The target is a response regulatory domain-containing protein from Bacteroidota.

Target sequence: METGTAQQRITLAFINDNSPILDLNCDNLVASGLEVLFRSENIEDGLSQLSALKELPKVCIIDLDFYNKNVLVQLQKLRTQYPTIKLIAHSDIDTEKTVKSLLEIGFAGYLLIGSDADDFRKAIEVATK

Starting antibody Fv, numbered sequentially along each chain: VH: QVQLVQSGAEVKKPGSSVKVSCKASGYTSSLYAISWVRQAPGQGLEYLGIIIPILDKTNYNEKFKGRVTITADKSTSTAYMELSSLRSEDTAVYYCARHRFFFFFPSNEYFVWGQGTMVTVSS VL: DVVMTQSPLSLPVTLGQPASISCRSSQSLDDNGYSYFLYWFQQRPGQSPRRLIYENSKRFSGVPDRFSGSGSGTDFTLKISRVEAEDVGVYYCMQLTEFTLTFGQGTKLEIK

Predicted starting complex, target first:
Amino acid sequence: METGTAQQRITLAFINDNSPILDLNCDNLVASGLEVLFRSENIEDGLSQLSALKELPKVCIIDLDFYNKNVLVQLQKLRTQYPTIKLIAHSDIDTEKTVKSLLEIGFAGYLLIGSDADDFRKAIEVATK
Amino acid sequence: QVQLVQSGAEVKKPGSSVKVSCKASGYTSSLYAISWVRQAPGQGLEYLGIIIPILDKTNYNEKFKGRVTITADKSTSTAYMELSSLRSEDTAVYYCARHRFFFFFPSNEYFVWGQGTMVTVSS
Amino acid sequence: DVVMTQSPLSLPVTLGQPASISCRSSQSLDDNGYSYFLYWFQQRPGQSPRRLIYENSKRFSGVPDRFSGSGSGTDFTLKISRVEAEDVGVYYCMQLTEFTLTFGQGTKLEIK
């Protein structure tokens, strides 16, 4: 019954999305065939929106600025509650402590601030394979 | 601009060990790996292993596991490769290379080779 | 583990003519994004390897535009549109995976 028809689109969510530059990257990713299920302004809203979805996104891109004292706790909660979702960080912080924490949580990719839509697509592709 | 400077040539006896250093100078990021590669005379490039200093993570080519140890000293921006139980077939030029590790983007990251260190194993 | 196989291993070329070097992977690189971590290096006689191509098709700074990389799946190619005397040397493809570097055997380019 199955057909050799369409492959499922890679589905995304943007979490803690407080940067206008992500608007352009998001638009370019959608134009290239990826599907964005939601964009949330913070991790708590992201968790709430995930809990309401019938089908989870394949990838969550999470903008990290670490000004919130509970960021790592929220990220661990996200990892624990949604183990199938691939997590990609978008951040300008590359300190040893930060990178080690993200890898320990189980992030599958890291996008530096200034990445363009092509970099986002590459990171998503690597994370989902 | 990052440059890698390796320690000088060494002549060793079979059964001994050699430790080659690789020091980075210039502007550097913490988001890097150091790989070690060797080239026997007239032969191709052969991977030995890698260290990601920020993670204190190493991985070794199975052929060299048990004989190779790769370490890094972040305070001096220096990586080390030690090869033990040397044999004549370990005679080669040993290179370090500095590059970004796999999952970081953008991927147009700097890849830099050291100048090489000749290690000669003879009785 | 991915194995990278180059051909030809020896490539005599007339000055000014094109050259093409093949690198084949033991498994498809498209399905895992590993093609973004395919490199080409040049090693002139007596020198350290020199970077040429990253991300399969992008030239490092300072590399002449006569060098180009292409390919997908299991088949990747380095092309030199017009061989110059300074291009003599051995060319290597390399695949970077999560924690491993895998080199092809090298292709020795010579001027005939």
């Amino acid at each position: 019954m199955e057909t050799g028809t369409a492959q499922q689109r890679i589905t995304l969510a943007f979490i803690n999305d407080n940067s206008p530059i992500l608007d352009l990257n998001c638009d370019n990713l959608v134009a290239s065939g990826l599907e964005v299920l939601f964009r949330s302004e913070n991790i708590e809203d992201g968790l709430s929106q995930l809990s309401a979805l019938k089908e989870l996104p394949k990838v969550c891109i999470i903008d990290l600025d670490f000004y919130n004292k509970n960021v790592l706790v929220q990220l661990q909660k996200l990892r624990t509650q949604y183990p199938t979702i691939k997590l990609i960080a978008h951040s300008d912080i590359d300190t040893e402590k930060t990178v080690k924490s993200l890898l320990e949580i189980g992030f599958a990719g890291y996008l530096l601030i200034g990445s363009d839509a092509d970099d986002f697509r590459k990171a998503i592709e690597v994370a989902t394979k | 601009q990052v440059q890698l400077v390796q320690s000088g040539a060494e002549v060793k006896k079979p059964g001994s060990s050699v430790k080659v250093s690789c020091k980075a100078s210039g502007y550097t990021s913490s988001l890097y790996a150091i790989s070690w590669v060797r080239q026997a005379p007239g032969q191709g490039l052969e991977y030995l292993g890698i260290i990601i200093p920020i993670l204190d993570k190493t991985n070794y080519n199975e052929k060299f596991k048990g004989r190779v140890t790769i370490t890094a000293d972040k305070s001096t921006s220096t990586a080390y490769m030690e090869l033990s139980s040397l044999r004549s077939e370990d005679t080669a030029v040993y290179y370090c290379a500095r590059h970004r590790f796999f999952f970081f983007f953008p991927s147009n990251e700097y890849f830099v080779w050291g100048q090489g260190t000749m290690v000669t194993v003879s009785s | 583990d991915v194995v990278m196989t180059q051909s030809p291993l020896s490539l005599p070329v007339t000055l000014g003519q094109p050259a093409s070097i093949s690198c084949r992977s033991s498994q498809s690189l498209d399905d895992n994004g590993y093609s973004y971590f395919l490199y080409w290096f040049q090693q002139r006689p007596g020198q350290s390897p020199r970077r040429l191509i990253y991300e399969n098709s992008k030239r490092f700074s300072g590399v002449p535009d006569r060098f180009s990389g292409s390919g997908s799946g299991t088949d990747f190619t380095l092309k030199i549109s017009r061989v110059e005397a300074e291009d003599v040397g051995v060319y290597y493809c390399m695949q970077l995976t999560e924690f491993t570097l895998t080199f092809g055997q090298g292709t020795k380019l010579e001027i005939k």

All structures and binding outcomes here are computed predictions, not measurements.

## Variant 1: CDR-H2 and CDR-L1

The variant combining VH p.Ile54Tyr with VL p.Asp31Gln/p.Asn32Glu is predicted to bind less tightly than the starting design, which remains the parent sequence. VH Ile54 rests against target Glu96 and Val99, whereas tyrosine keeps only Glu96. The new VL residues merely graze the target. Losing the hydrophobic valine contact may matter, though the three swaps cannot be separated.

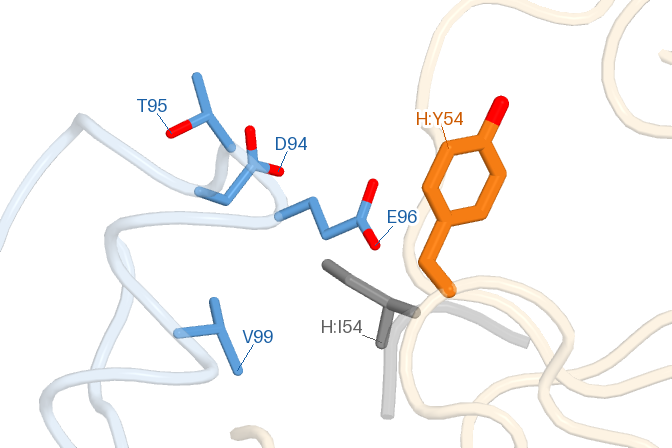
VH p.Ile54Tyr near target Glu96 and Val99, with the old side chain gray, the new one orange and target residues blue. Only one of the repeated predictions is pictured each time, with dashes for its possible hydrogen bonds; the text follows the consensus of the predictions, so the two can differ.

## Variant 2: A CDR-H3 proline

With VH p.Pro106Gly, the binder is expected to bind more avidly. Proline leans on target Leu112; glycine only brushes Leu112, Ser115 and Asp119, while VH Leu31 gains contact with target Tyr110. A more flexible backbone may help the loop settle. This becomes the parent sequence.

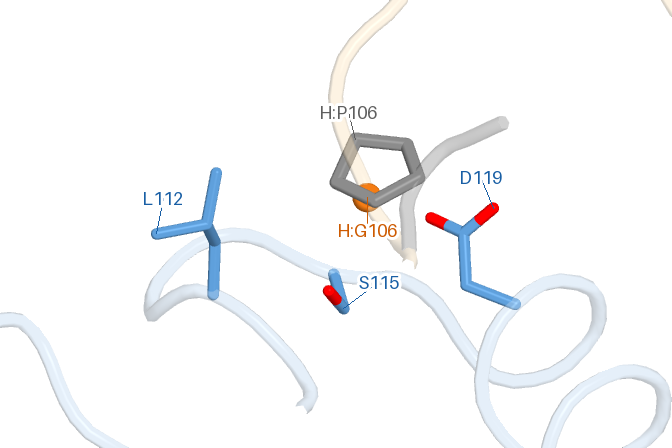
VH p.Pro106Gly beside target Leu112, Ser115 and Asp119.

## Variant 3: Three VH hydrophobics

VH p.Leu55Val/p.Phe103Gln/p.Phe105Leu is classed as strongly affinity-reducing in the prediction. VH Phe103 covers target Leu103 and Phe107 through Tyr110, with a backbone hydrogen bond to Tyr110. Polar glutamine loses that bond and most of the packing. VH Leu105 gives up target Val126 and a backbone bond to Leu112, while VH Val55 still reaches target Leu103. The CDR-H3 losses are the likeliest cause.

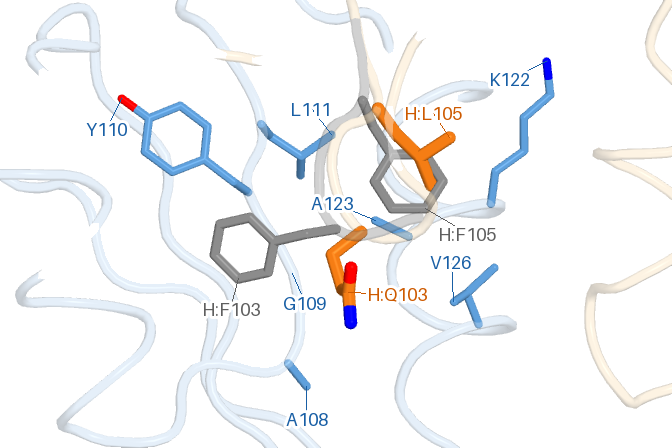
VH p.Phe103Gln/p.Phe105Leu with target Ala108, Tyr110, Lys122 and Val126.

## Variant 4: Serines and a lysine

For VH p.Ser29Thr/p.Ser30Thr with VL p.Lys58Arg, modelled binding is on par with the parent sequence, which stays. The threonines lose the serines' hydrogen bonds to target Asp94 and Glu96, and arginine loses the lysine's salt bridge to target Asp118. These polar links seem to contribute little, perhaps because water can replace them.

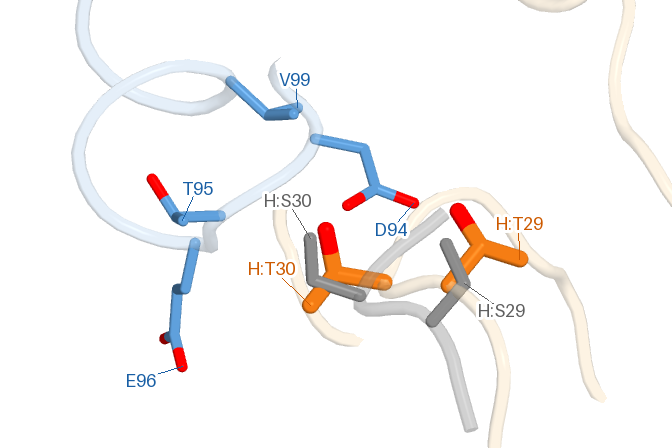
VH p.Ser29Thr/p.Ser30Thr near target Asp94 and Glu96.

## Variant 5: A leucine and two aromatics

There is reason to expect that VH p.Leu31His/p.Phe103Leu with VL p.Tyr36Arg weakens binding. VH His31 keeps target Asp94 but loses Val99 and Tyr110. VH Leu103 holds the backbone bond to target Tyr110 without the ring's broad packing. VL Arg36 forms a salt bridge with target Glu125, which apparently cannot make up for the lost nonpolar contact.

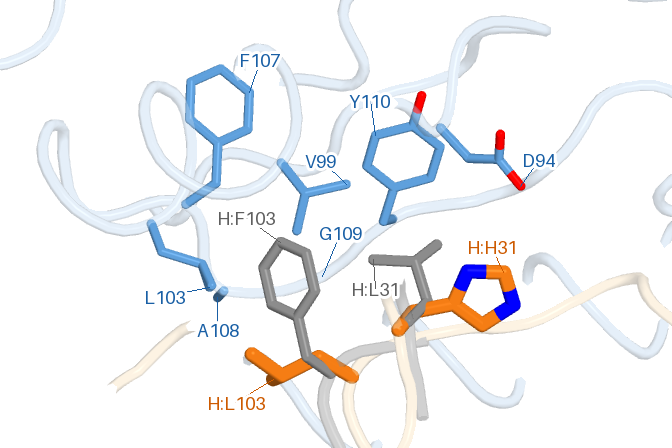
VH p.Leu31His/p.Phe103Leu with target Asp94, Val99, Leu103 and Tyr110.

## Variant 6: VH positions 29 and 103

The VH p.Ser29Gly/p.Phe103Ile variant is predicted to bind about as tightly as the parent sequence and is not kept. Glycine drops the hydrogen bond to target Asp94. Isoleucine covers less than phenylalanine, but still sits against target Ala108 and Gly109 and bonds to the Tyr110 backbone. A ring appears optional here if some hydrophobic packing survives.

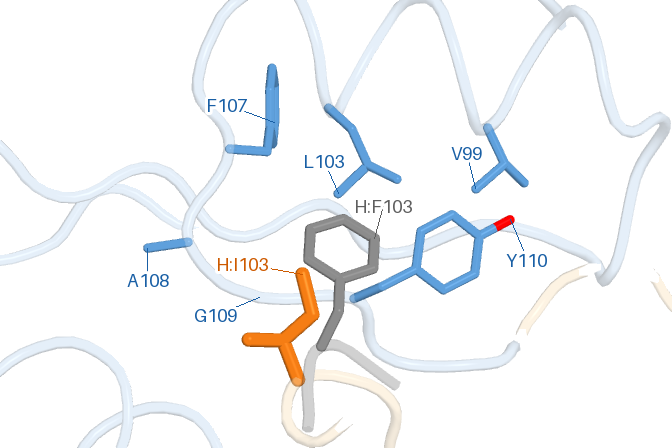
VH p.Phe103Ile near target Ala108, Gly109 and Tyr110.

## Variant 7: CDR-H3 and CDR-L1

With VH p.Phe102Pro and VL p.Asp31Tyr/p.Asn32Gly, predictions suggest the binder may well bind more avidly. VL Asp31 hardly reached target Lys129, but tyrosine lies across Glu125, Val126 and Lys129. VH Pro102 largely withdraws from target Val126, which VL Phe37 now contacts, and VL Gly32 skims target Glu125. The tyrosine is a plausible contributor, and all three swaps enter the parent sequence.

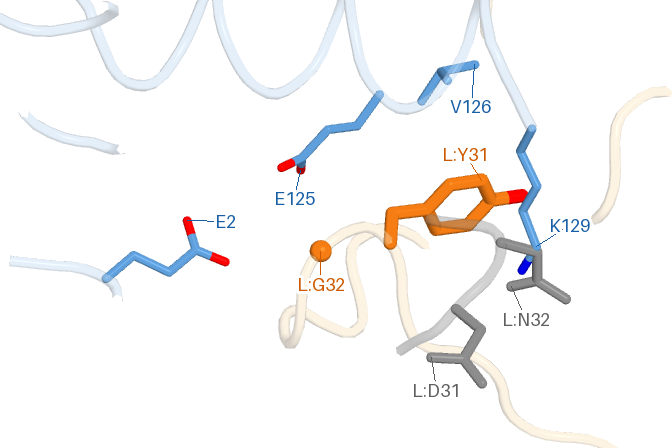
VL p.Asp31Tyr/p.Asn32Gly near target Glu125, Val126 and Lys129, with the old binder overlaid on the new pose.

## Variant 8: Two new charges

VH p.Ser30Arg with VL p.Tyr36Asp is computed to be affinity-reducing. VL Tyr36 lies against target Lys122 and hydrogen-bonds to Glu125. Aspartate keeps the lysine contact but lacks a hydroxyl to donate to glutamate. VH Arg30 loses the serine's contact with target Glu96, and the backbone bond from VL Asp30 to target Lys129 also disappears. Either swap could be responsible.

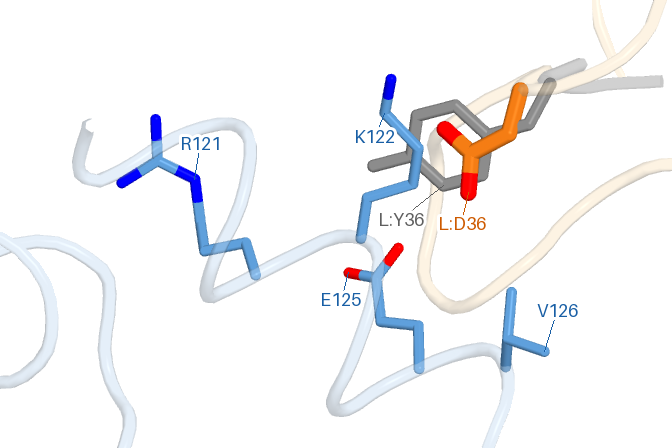
VL p.Tyr36Asp beside target Lys122 and Glu125.

## Variant 9: VL positions 33 and 100

For VL p.Gly33Glu/p.Thr100Pro, predicted binding is stronger than that of the parent sequence, and both swaps carry forward. Neither position holds a lasting target contact before or after. Elsewhere, VL Tyr36 adds packing against target Glu125, and VH Asp56 gains a salt bridge to target Lys100 while approaching the like-charged Glu96. The effect may be indirect, through loop shape.

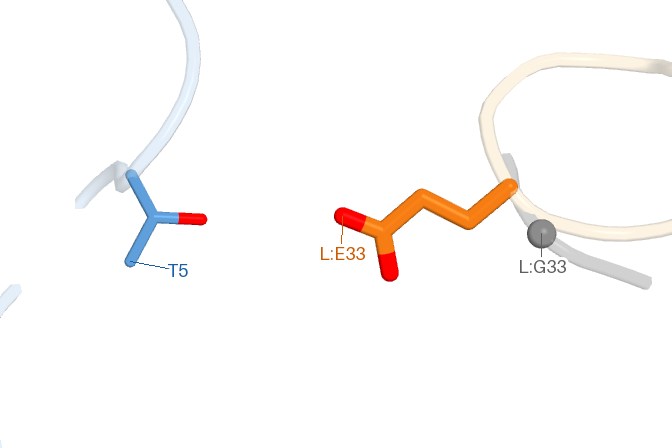
VL p.Gly33Glu with target Thr5.

## Variant 10: Two phenylalanines and a serine

Expect VH p.Phe101Asn with VL p.Ser35Asn/p.Phe37Tyr to make binding weaker. VL Phe37 touches target Lys122 and Val126, while tyrosine retains only Val126. The other two positions stay off the target. The added hydroxyl may fit poorly, or removing the VH ring may unsettle CDR-H3.

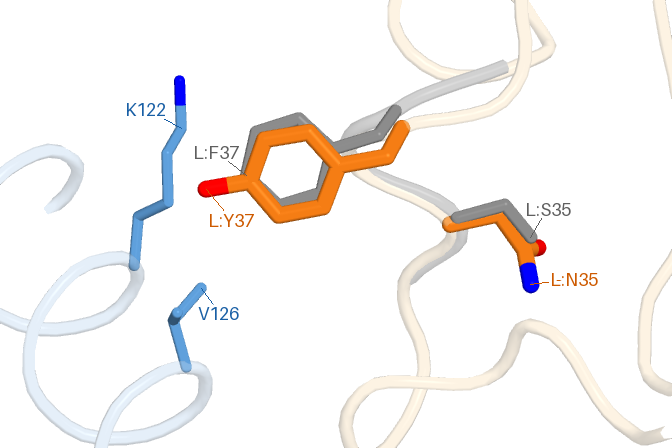
VL p.Ser35Asn/p.Phe37Tyr with target Lys122 and Val126.

## Variant 11: A CDR-L2 asparagine

The VL p.Asn56Gly variant is modelled as binding less tightly than the parent sequence. Neither residue engages the target, so direct contacts offer no explanation. VL Lys58 now sits near the similarly positive target Lys122, and VH Asp56 loses its salt bridge. Glycine might loosen CDR-L2.

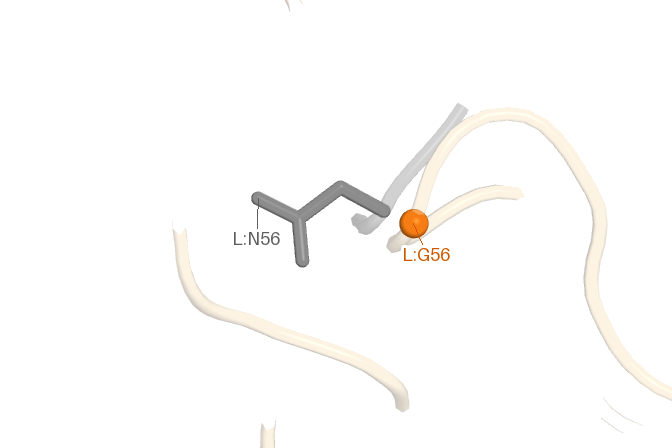
VL p.Asn56Gly, with no target residue near enough to show.

## Variant 12: Polar groups in CDR-H3

With VH p.Phe103Asn/p.Phe105Tyr, the binder is expected to bind far less avidly. VH Asn103 abandons the patch around target Tyr110, backbone bond included. VH Tyr105 keeps the ring's packing and adds a hydrogen bond to target Asp119, but loses the backbone bond to Leu112. As in variant 3, disrupted pairing with the target strand probably costs heavily.

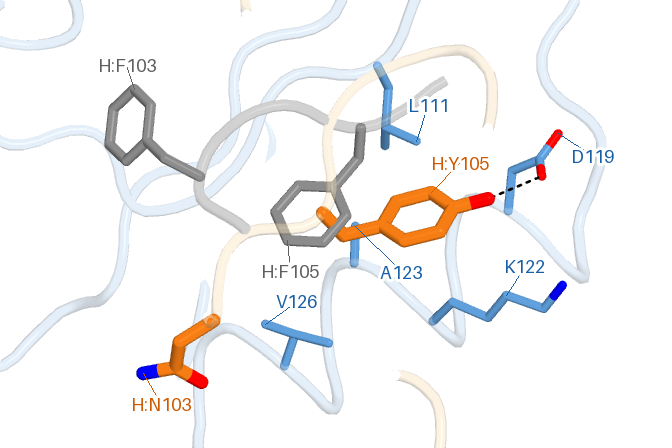
VH p.Phe103Asn/p.Phe105Tyr near target Leu111, Asp119 and Val126, with the old binder overlaid on the new pose.

## Variant 13: VL position 31

VL p.Tyr31Asp is classed as strongly affinity-reducing by the prediction. Restoring the original aspartate removes the packing across target Glu125, Val126 and Lys129 and puts a negative charge beside Glu125. This lone swap shows the tyrosine's value in the current parent sequence, probably through both surface coverage and avoided repulsion.

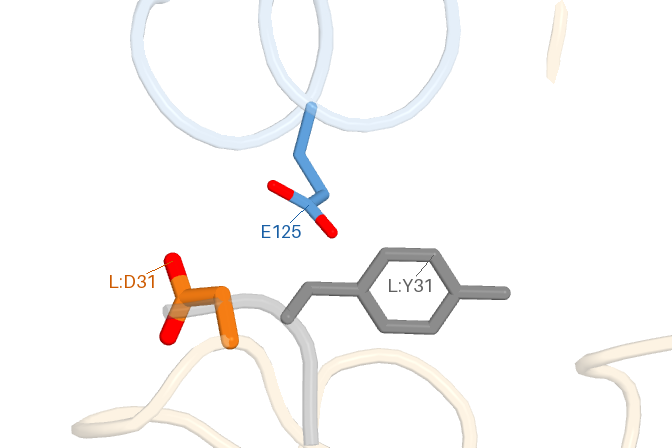
VL p.Tyr31Asp beside target Glu125, with the old binder overlaid on the new pose.

## Variant 14: Rings to flexible chains

For VH p.Phe105Met with VL p.Tyr31Lys, computed binding is much weaker than that of the parent sequence. Methionine reaches the same side chains as phenylalanine but loses the backbone bond to target Leu112. Lysine only grazes target Glu125 and Lys129, suggesting that a positive charge does not replace tyrosine's flat surface. Each swap's share is unknown.

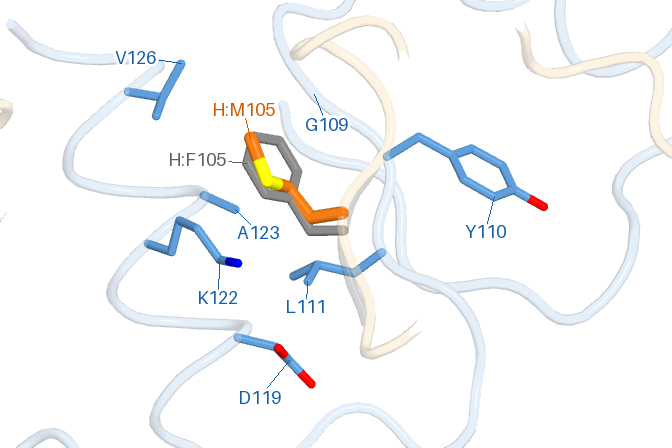
VH p.Phe105Met among target Leu111, Lys122, Ala123 and Val126.

## Variant 15: A CDR-L3 threonine

There is reason to expect that VL p.Thr97Leu makes binding far weaker. Neither residue has a stable target contact. Further away, VH Leu31 leaves target Leu112 and VH Asp56 leaves target Lys100. These changes hardly explain so large an effect; the bulkier leucine may disturb how the loops support one another.

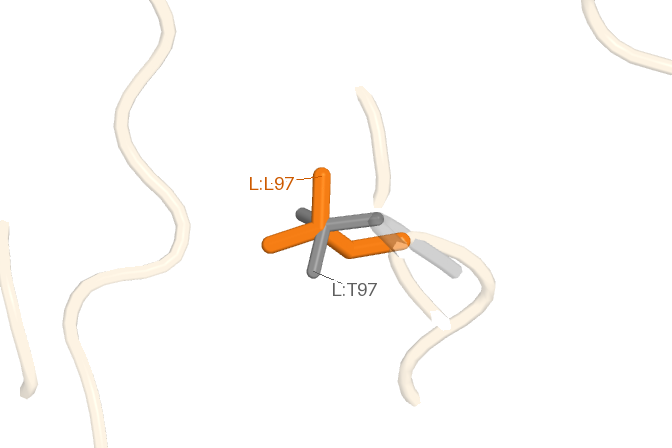
VL p.Thr97Leu, with no target residue within drawing range.

## Variant 16: VL positions 35 and 99

The VL p.Ser35Asn/p.Phe99Leu variant is predicted to bind about as tightly as the parent sequence, which is retained. Both positions remain off the target, while VH Ile54 picks up target Thr95. The bridge between VH Asp56 and target Lys100 vanishes here too, so its loss alone is unlikely to explain the earlier setbacks.

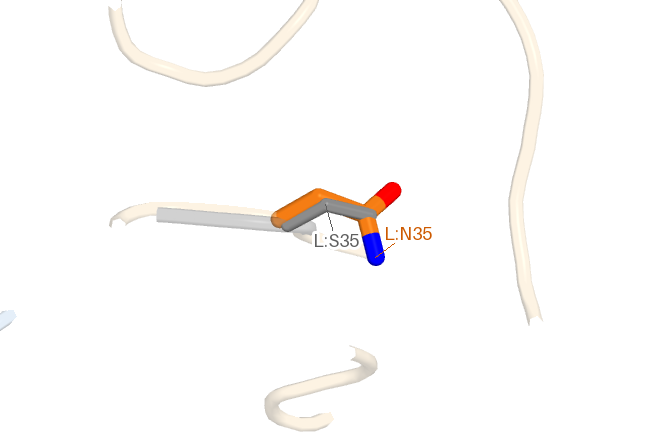
VL p.Ser35Asn, with no target residue close enough to appear.

## What the target wants

The best design is variant 9, predicted to bind far better than the start. It carries VH p.Phe102Pro/p.Pro106Gly and VL p.Asp31Tyr/p.Asn32Gly/p.Gly33Glu/p.Thr100Pro, and its interface is modelled with confidence.

Final sequence: VH: QVQLVQSGAEVKKPGSSVKVSCKASGYTSSLYAISWVRQAPGQGLEYLGIIIPILDKTNYNEKFKGRVTITADKSTSTAYMELSSLRSEDTAVYYCARHRFPFFFGSNEYFVWGQGTMVTVSS VL: DVVMTQSPLSLPVTLGQPASISCRSSQSLDYGEYSYFLYWFQQRPGQSPRRLIYENSKRFSGVPDRFSGSGSGTDFTLKISRVEAEDVGVYYCMQLTEFPLTFGQGTKLEIK

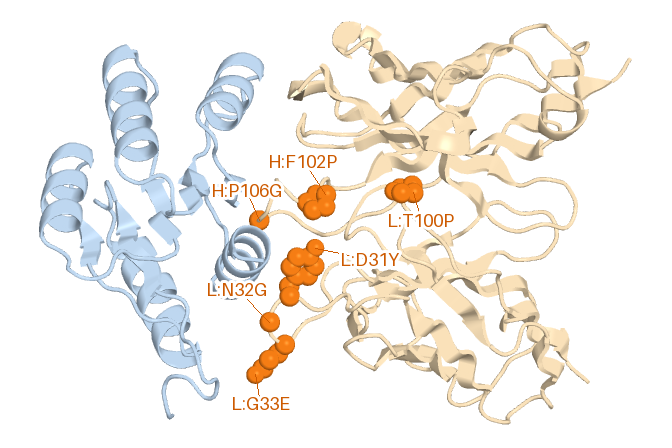
The final complex, with the target pale blue, the binder pale orange and side chains that differ from the start as orange spheres.

The predictions favor a hydrophobic CDR-H3 whose backbone pairs with the target strand at Tyr110 and Leu112. VH Phe103 covers target Leu103 and Phe107 through Tyr110, VH Phe104 meets target Val99 and Tyr110, and VH Phe105 fits between target Leu111 and the helix bearing Lys122, Ala123 and Val126. Isoleucine appears tolerable at VH 103, and glycine is preferred to proline at VH 106. VH Leu31, Ile54 and Leu55 add nonpolar packing alongside.

Along target Lys122 to Lys129, the predictions favor aromatics: VL Tyr31, Tyr36 and Phe37. Acidic VH Glu109 and VL Glu55 pair with target Lys122, and VH Lys74 with target Glu96, while the CDR-H1 hydrogen bonds seem dispensable.

They argue against polar residues at VH 103, aspartate at VL 31 or 36, and replacing VH Phe105, although of these only the VL 31 aspartate is tested alone. They also favor keeping VL Asn56 and Thr97, where single swaps lower predicted binding without any lasting contact with the target.